Client: My target is an archaeal NadR/Ttd14 AAA domain-containing protein: MKKYVITGGPSSGKSTLLRALEKKGFAVIEESAKEVIFLEKQRGVNEPWLEETFVDFQTKIVELQLKKEAEIPSDTDIVFIDRGVPDVLAYFKHRKFEPSQKLLECVKNRKYEKVFLLEQLPVHKKADYRVEDEQEAKRISQLIKQSYQSLGYDLISVPPLGVRKRVEFVLKNM
My starting minibinder has 79 residues: MESDEERAEEIRRYIREHVSDEGVFEILESMGESDLLFFYKQFRRLRRRAGGSPEEERAAARLFAETIRLYARYERGFR

Folding the sequences together gives this model.
Amino acid sequence: MKKYVITGGPSSGKSTLLRALEKKGFAVIEESAKEVIFLEKQRGVNEPWLEETFVDFQTKIVELQLKKEAEIPSDTDIVFIDRGVPDVLAYFKHRKFEPSQKLLECVKNRKYEKVFLLEQLPVHKKADYRVEDEQEAKRISQLIKQSYQSLGYDLISVPPLGVRKRVEFVLKNM
Amino acid sequence: MESDEERAEEIRRYIREHVSDEGVFEILESMGESDLLFFYKQFRRLRRRAGGSPEEERAAARLFAETIRLYARYERGFR
Repeated sequence: MKKYVITGGPSSGKSTLLRALEKKGFAVIEESAKEVIFLEKQRGVNEPWLEETFVDFQTKIVELQLKKEAEIPSDTDIVFIDRGVPDVLAYFKHRKFEPSQKLLECVKNRKYEKVFLLEQLPVHKKADYRVEDEQEAKRISQLIKQSYQSLGYDLISVPPLGVRKRVEFVLKNM
Repeated sequence: MESDEERAEEIRRYIREHVSDEGVFEILESMGESDLLFFYKQFRRLRRRAGGSPEEERAAARLFAETIRLYARYERGFR
């Protein structure tokens, strides 16, 4: 089984690329954060990412991610993963929290074949466009890159191309 | 099978019929396809549980709309 991470800052086109890969018949593991948010909302818990609950929230995301990776059918050849476990280190650094030793061990025990980092897409000005949001997305993307590099992964940068060309790029570099 | 566009339009129509929330419509329009498919699956499950009464349909639509708004906040400012 070969596990390929697709990652990047917010609004990098990650969701569109993963759907295109799924339409081509590849197994895809969806981002665990959106599932935890949905589950917590059903329990009446809003905004679990706030400072008081940040560590607990990220722990639930990692635990769900580990469970989903362990449940991949053993006959699966290739799976694309919407954010790998090491992404969590970027968020801890961004929010200025220290990861526990247990979390660091979880991150170190991952084996991904390759990591594709989506470069930020060109920004079209929208009604709610904010320059600080664009700068923040680039900062998070750089922190994600640093997290994987510190673990010895060689990241492959995916240019800001249309989705068909991005799929072709990923498939050529697997 | 329904296309992603048909799935998106079903969600938008359902939300418009039960919730007055322009911000949610903007989120659905800008949402990437993988996220859209995830939330579409949750939307279908909520509708099946709703039982068909107008009040239950409205409650399902509100829960869905609130969830995608929370996710959009997380993506924008809280990673």
How does it sit?

Consultant: Every structure and outcome here is computed, not measured. The binder's third helix lies against target Ser15, Arg19, Lys34 and Phe38, while its fourth runs past target Phe38, Lys41 and Trp49. Binder Asp4 pairs with target Arg19 and Lys23.

Client: The first round swaps T67L and G77W. Thr67 rests on target Phe38, and Gly77 has no lasting contact. Would I regret ordering it?

Consultant: Probably; predicted binding gets far worse. Leu67 adds target Lys41 and Trp77 reaches target Trp49 and Arg95, but binder Asp4 loses both salt bridges. The contacts don't clearly explain so large a drop.

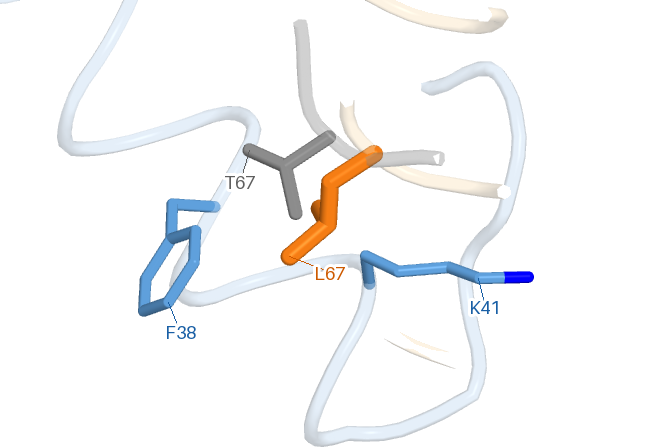
T67L near target Phe38 and Lys41, with the old side chain gray, the new orange and target residues blue. Dashes in these pictures mark polar contacts in a single prediction; the text goes by what most predictions agree on, which may be fewer bonds.

Client: Do T67F and R76E give the target a stronger partner? Thr67 touches target Phe38, and Arg76 pairs with target Asp128 and Asp133.

Consultant: No, a weaker one, by prediction. The binder shifts, Phe67 meets target Ile37 and Phe38, and Glu76 finds no partner. An acid probably suits those aspartates poorly.

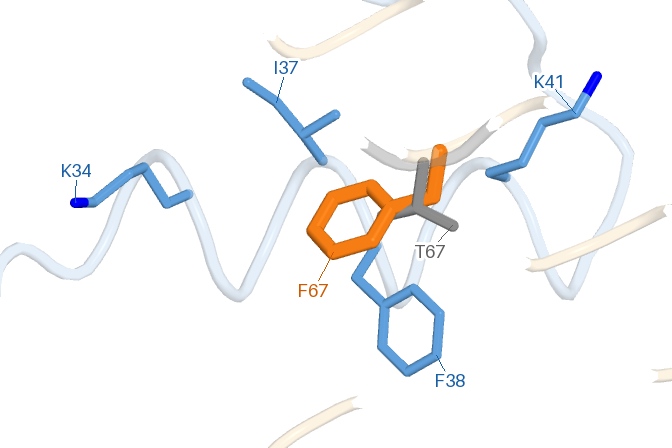
T67F with target Lys34, Ile37, Phe38 and Lys41.

Client: With S34D and T67L, does it retain less affinity? Ser34 makes a backbone hydrogen bond with target Ser15, and Thr67 contacts target Phe38.

Consultant: Yes, it is predicted to retain less. Leu67 again adds target Lys41. Asp34 lies against target Ser15 and Thr16 without that hydrogen bond, which may be the cost.

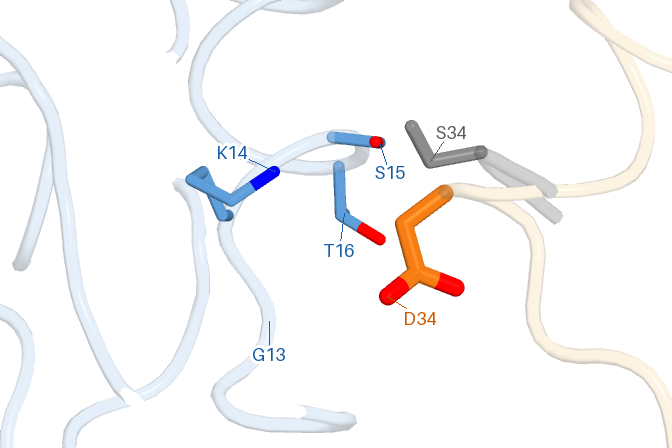
S34D near target Ser15 and Thr16, with the old binder overlaid on the new pose.

Client: Should I worry about E33Q with L63A? Glu33 touches target Arg19 and pairs with target Lys23, while Leu63 leans on target Lys41.

Consultant: Yes, binding is predicted to worsen sharply. Gln33 only grazes target Lys23, and Ala63 reaches nothing. Losing a charge pair and nonpolar packing could both matter.

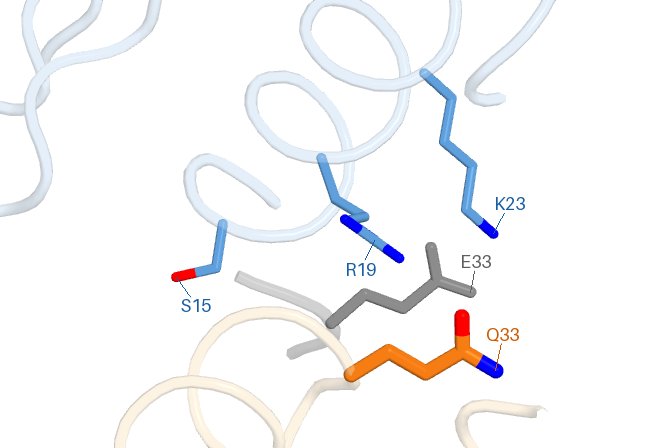
E33Q with target Ser15, Arg19 and Lys23.

Client: Would I regret L37A, Q42K, T67L and L70S together? Leu37 touches target Arg19, Gln42 and Thr67 target Phe38, and Leu70 target Lys41 and Trp49.

Consultant: Probably; computed binding is far worse. The binder has no reliable placement, so contacts can't identify a culprit.

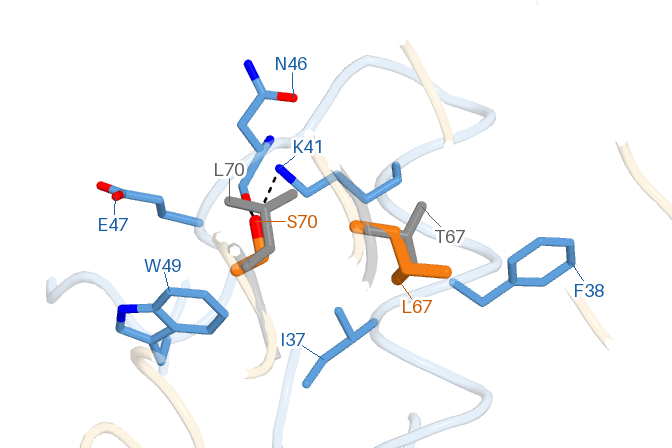
L70S and T67L with target Phe38, Lys41, Trp49 and neighbors.

Client: Do L63F and T67L make a stronger partner? Leu63 sits on target Lys41, and Thr67 on target Phe38.

Consultant: Yes, a stronger one in the prediction, and this becomes the working design. Phe63 covers target Phe38, Lys41 and Gln42, with Leu67 joining it on the first two. Larger nonpolar side chains likely fit the exposed ring and the lysine's carbon stem.

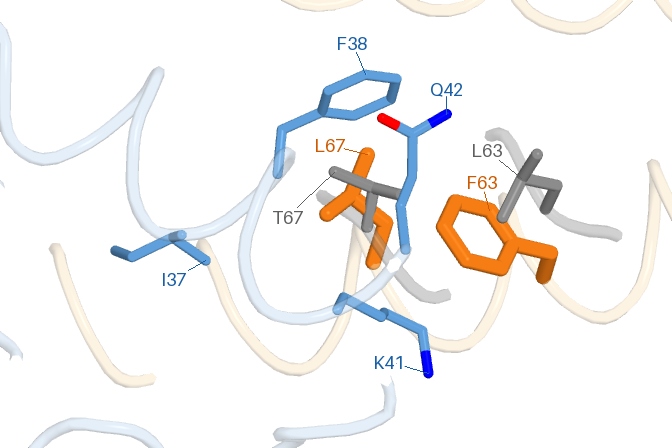
L63F and T67L with target Ile37, Phe38, Lys41 and Gln42.

Client: Does adding Q42K and Y71F leave less affinity? Binder Gln42 touches target Phe38. Tyr71 lies on target Lys34 and Ile37, hydrogen bonding to the former's backbone.

Consultant: No, it is expected to hold more, so both swaps carry forward. Lys42 keeps its packing and gains a salt bridge to target Glu35, a plausible source of the gain. Phe71 keeps both neighbors without the hydroxyl.

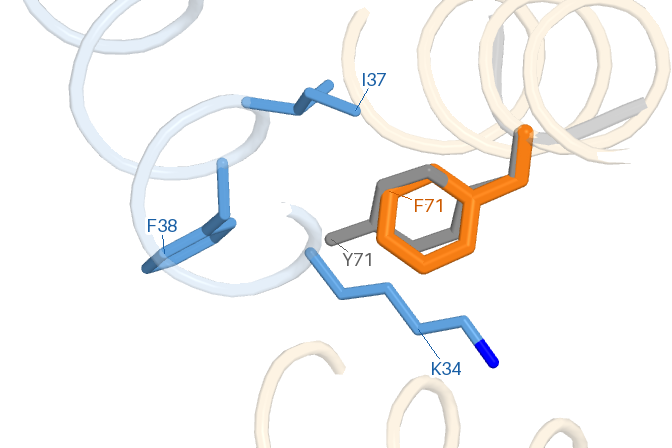
Y71F with target Lys34, Ile37 and Phe38.

Client: Might F64L, R73Y, R76Y and R79T wreck binding? Phe64 has no stable contact. Arg73 pairs with target Glu47, Arg76 with target Asp133, and Arg79 hydrogen bonds to target Gln58.

Consultant: Yes, modelled binding falls steeply. The binder moves, leaving Tyr73 on target Trp49, Tyr76 on target Ser11, and Leu64 and Thr79 without partners. Removing three arginines probably sacrifices too much polar anchoring.

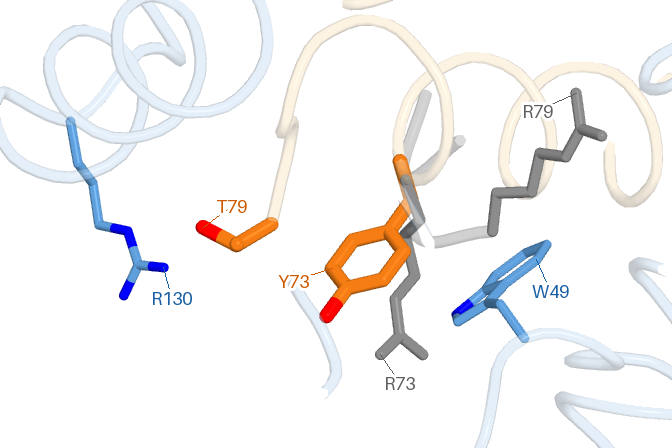
R79T and R73Y with target Trp49 and Arg130, the old binder overlaid on the new pose.

Client: Would I regret R7A with L70I? Arg7 sits near the like-charged target Arg19, and Leu70 touches target Ile37, Asn46, Glu47 and Trp49.

Consultant: Not really; predicted binding is about unchanged, and the working design stays. Ala7 touches nothing, while Ile70 meets target Lys41, Asn46 and Trp49. Relieving that repulsion brings no evident gain in this pairing.

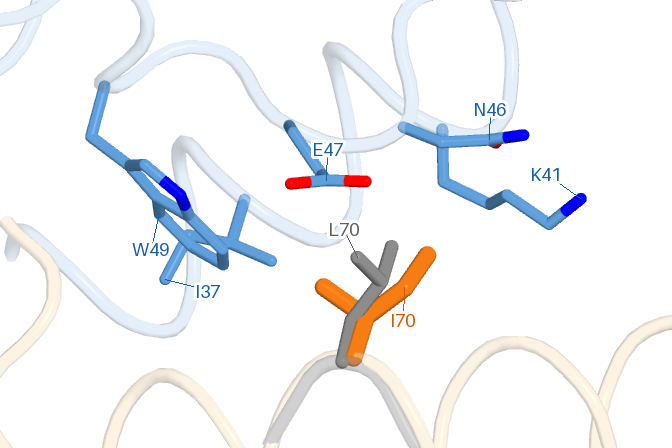
L70I with target Ile37, Lys41, Asn46, Glu47 and Trp49.

Client: Do E75G and R76P make a stronger partner? Glu75 pairs with target Lys34, and Arg76 with target Asp133.

Consultant: No, a much weaker one is predicted. Gly75 loses contact, and Pro76 rests on target Pro10. Both salt bridges go, and glycine and proline may also destabilize the helix.

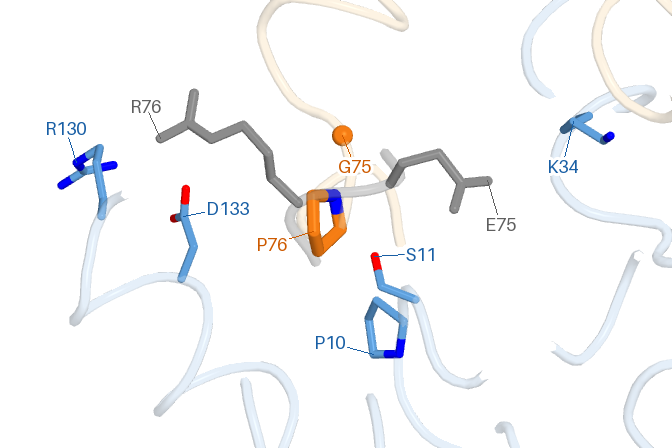
R76P and E75G with target Pro10, Ser11, Lys34, Arg130 and Asp133.

Client: Do F38P and F63I retain less affinity? Binder Phe38 lies on target Lys34 and Glu35, and Phe63 on target Phe38, Lys41 and Gln42.

Consultant: Yes, far less, as computed. Pro38 just brushes target Glu30, and Ile63 makes no lasting contact. Two rings' worth of packing disappears, and proline likely strains the third helix.

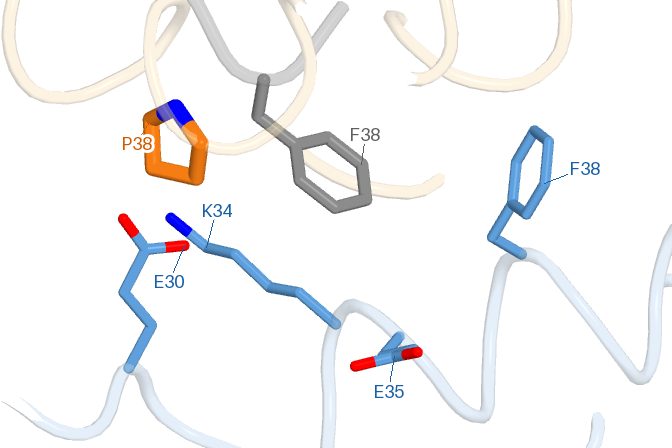
F38P with target Glu30, Lys34, Glu35 and Phe38.

Client: Should E33R, L37I, R76E and R79V worry me? Glu33 pairs with target Arg19 and Lys23, Leu37 grazes target Arg19, Arg76 pairs with target Asp133, and Arg79 touches target Ala33, Ile61 and Tyr91.

Consultant: Yes, binding is predicted to worsen. Ile37 still grazes its neighbor and Val79 finds target Trp49, but Arg33 and Glu76 go unpartnered. Both reversals probably oppose the target's local charge.

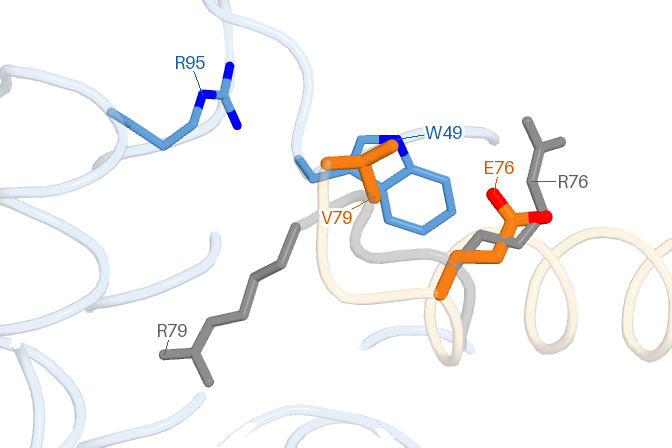
R79V and R76E with target Trp49 and Arg95, the old binder overlaid on the new pose.

Client: Would I regret F39I, A60L, G77W and F78Q? Phe39 and Ala60 have no persistent contact, Gly77 skims target Pro10 and Ile140, and Phe78 rests on target Trp49.

Consultant: No, predicted binding improves, and all four join the working design. Trp77 nestles against target Trp49, Phe54 and Arg95, whose backbone it also engages through a hydrogen bond. Gln78 makes only glancing contacts, and Ile39 and Leu60 none. G77W accompanied a large loss earlier, so context matters; perhaps removing Phe78 makes room for it.

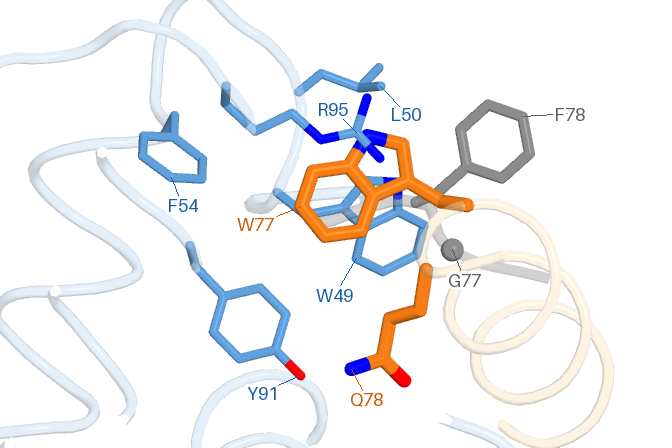
G77W and F78Q with target Trp49, Phe54, Tyr91 and Arg95, the old binder overlaid on the new pose.

Client: Do E56V and L70S make a stronger partner? Glu56 is out of contact, and Leu70 touches target Lys41 and Trp49.

Consultant: No, a roughly equivalent one by prediction, so neither is kept. Val56 stays out of contact and Ser70 only skims the surface, suggesting Leu70's packing is dispensable here.

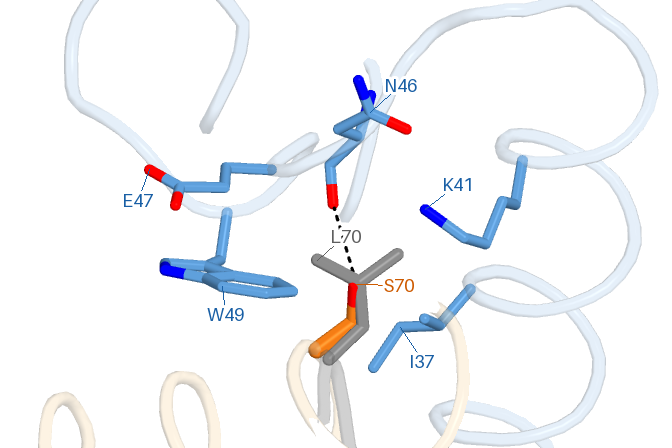
L70S with target Ile37, Lys41, Asn46, Glu47 and Trp49.

Client: Does L70S with E75D retain less affinity? Leu70 has those same contacts, and Glu75 pairs with target Lys34.

Consultant: No, it is expected to retain about the same, and the working design stands. Ser70 again makes slight contact, and Asp75 preserves the salt bridge. Charge seems to matter more than length at 75.

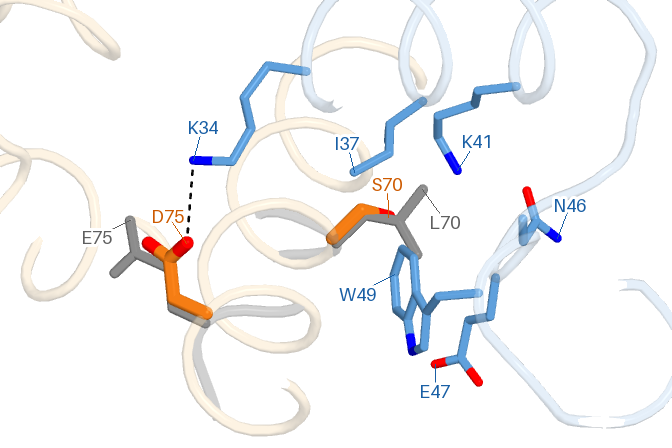
L70S and E75D with target Lys34, Lys41, Trp49 and neighbors.

Client: Should I worry about F38W with L70Y? Binder Phe38 touches target Lys34, Glu35 and Phe38, and Leu70 target Lys41 and Trp49.

Consultant: Yes, predicted binding is far worse. Both keep their neighbors and add hydrogen bonds, Trp38 to target Glu30 and Tyr70 to target Asn46. However, binder Tyr74 loses target Phe57, and Trp77 loses target Phe54. The extra bulk may unseat those rings.

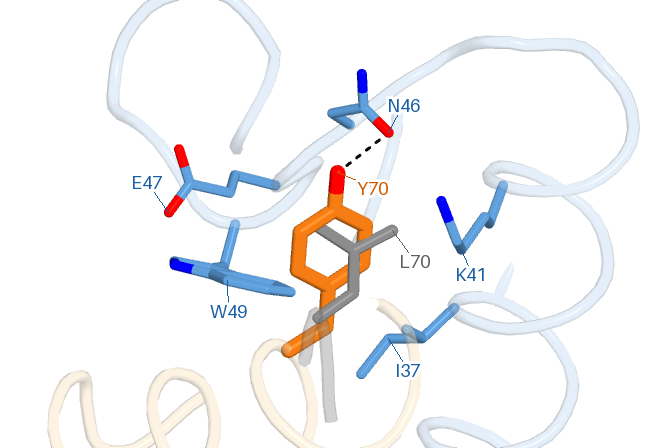
L70Y with target Ile37, Lys41, Asn46, Glu47 and Trp49.

Client: Which design comes out best?

Consultant: The one carrying F39I, Q42K, A60L, L63F, T67L, Y71F, G77W and F78Q. It is predicted to bind far better than the start, with a confidently modelled interface: MESDEERAEEIRRYIREHVSDEGVFEILESMGESDLLFIYKKFRRLRRRAGGSPEEERALARFFAELIRLFARYERWQR

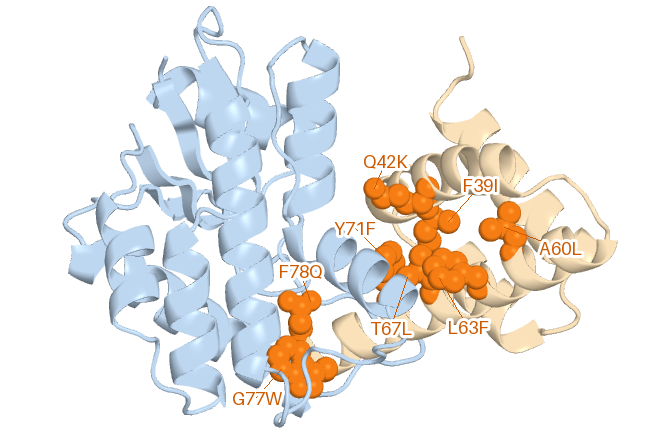
The final complex, with the target pale blue, the binder pale orange and changed side chains as orange spheres.

Client: So what does this target want?

Consultant: The predictions favor nonpolar cover over two patches. Binder Phe38, Phe63 and Leu67 surround target Phe38, while binder Phe71, Tyr74 and Trp77 span target Ile37, Trp49, Phe54 and Phe57.

They also favor complementary charges: binder Lys42 for target Glu35, Arg73 for target Glu47, acids at 35 and 75 for target Lys34, Asp4 for target Arg19 and Lys23, and a terminal-region arginine, finally Arg79, for target Asp128 and Asp133. Position 70 can tolerate isoleucine or serine.

They disfavor helical prolines, smaller residues at 63, added bulk at 38 and 70 together, and replacing Glu33 or Arg76. Since swaps always came in groups, each single-position preference remains an inference.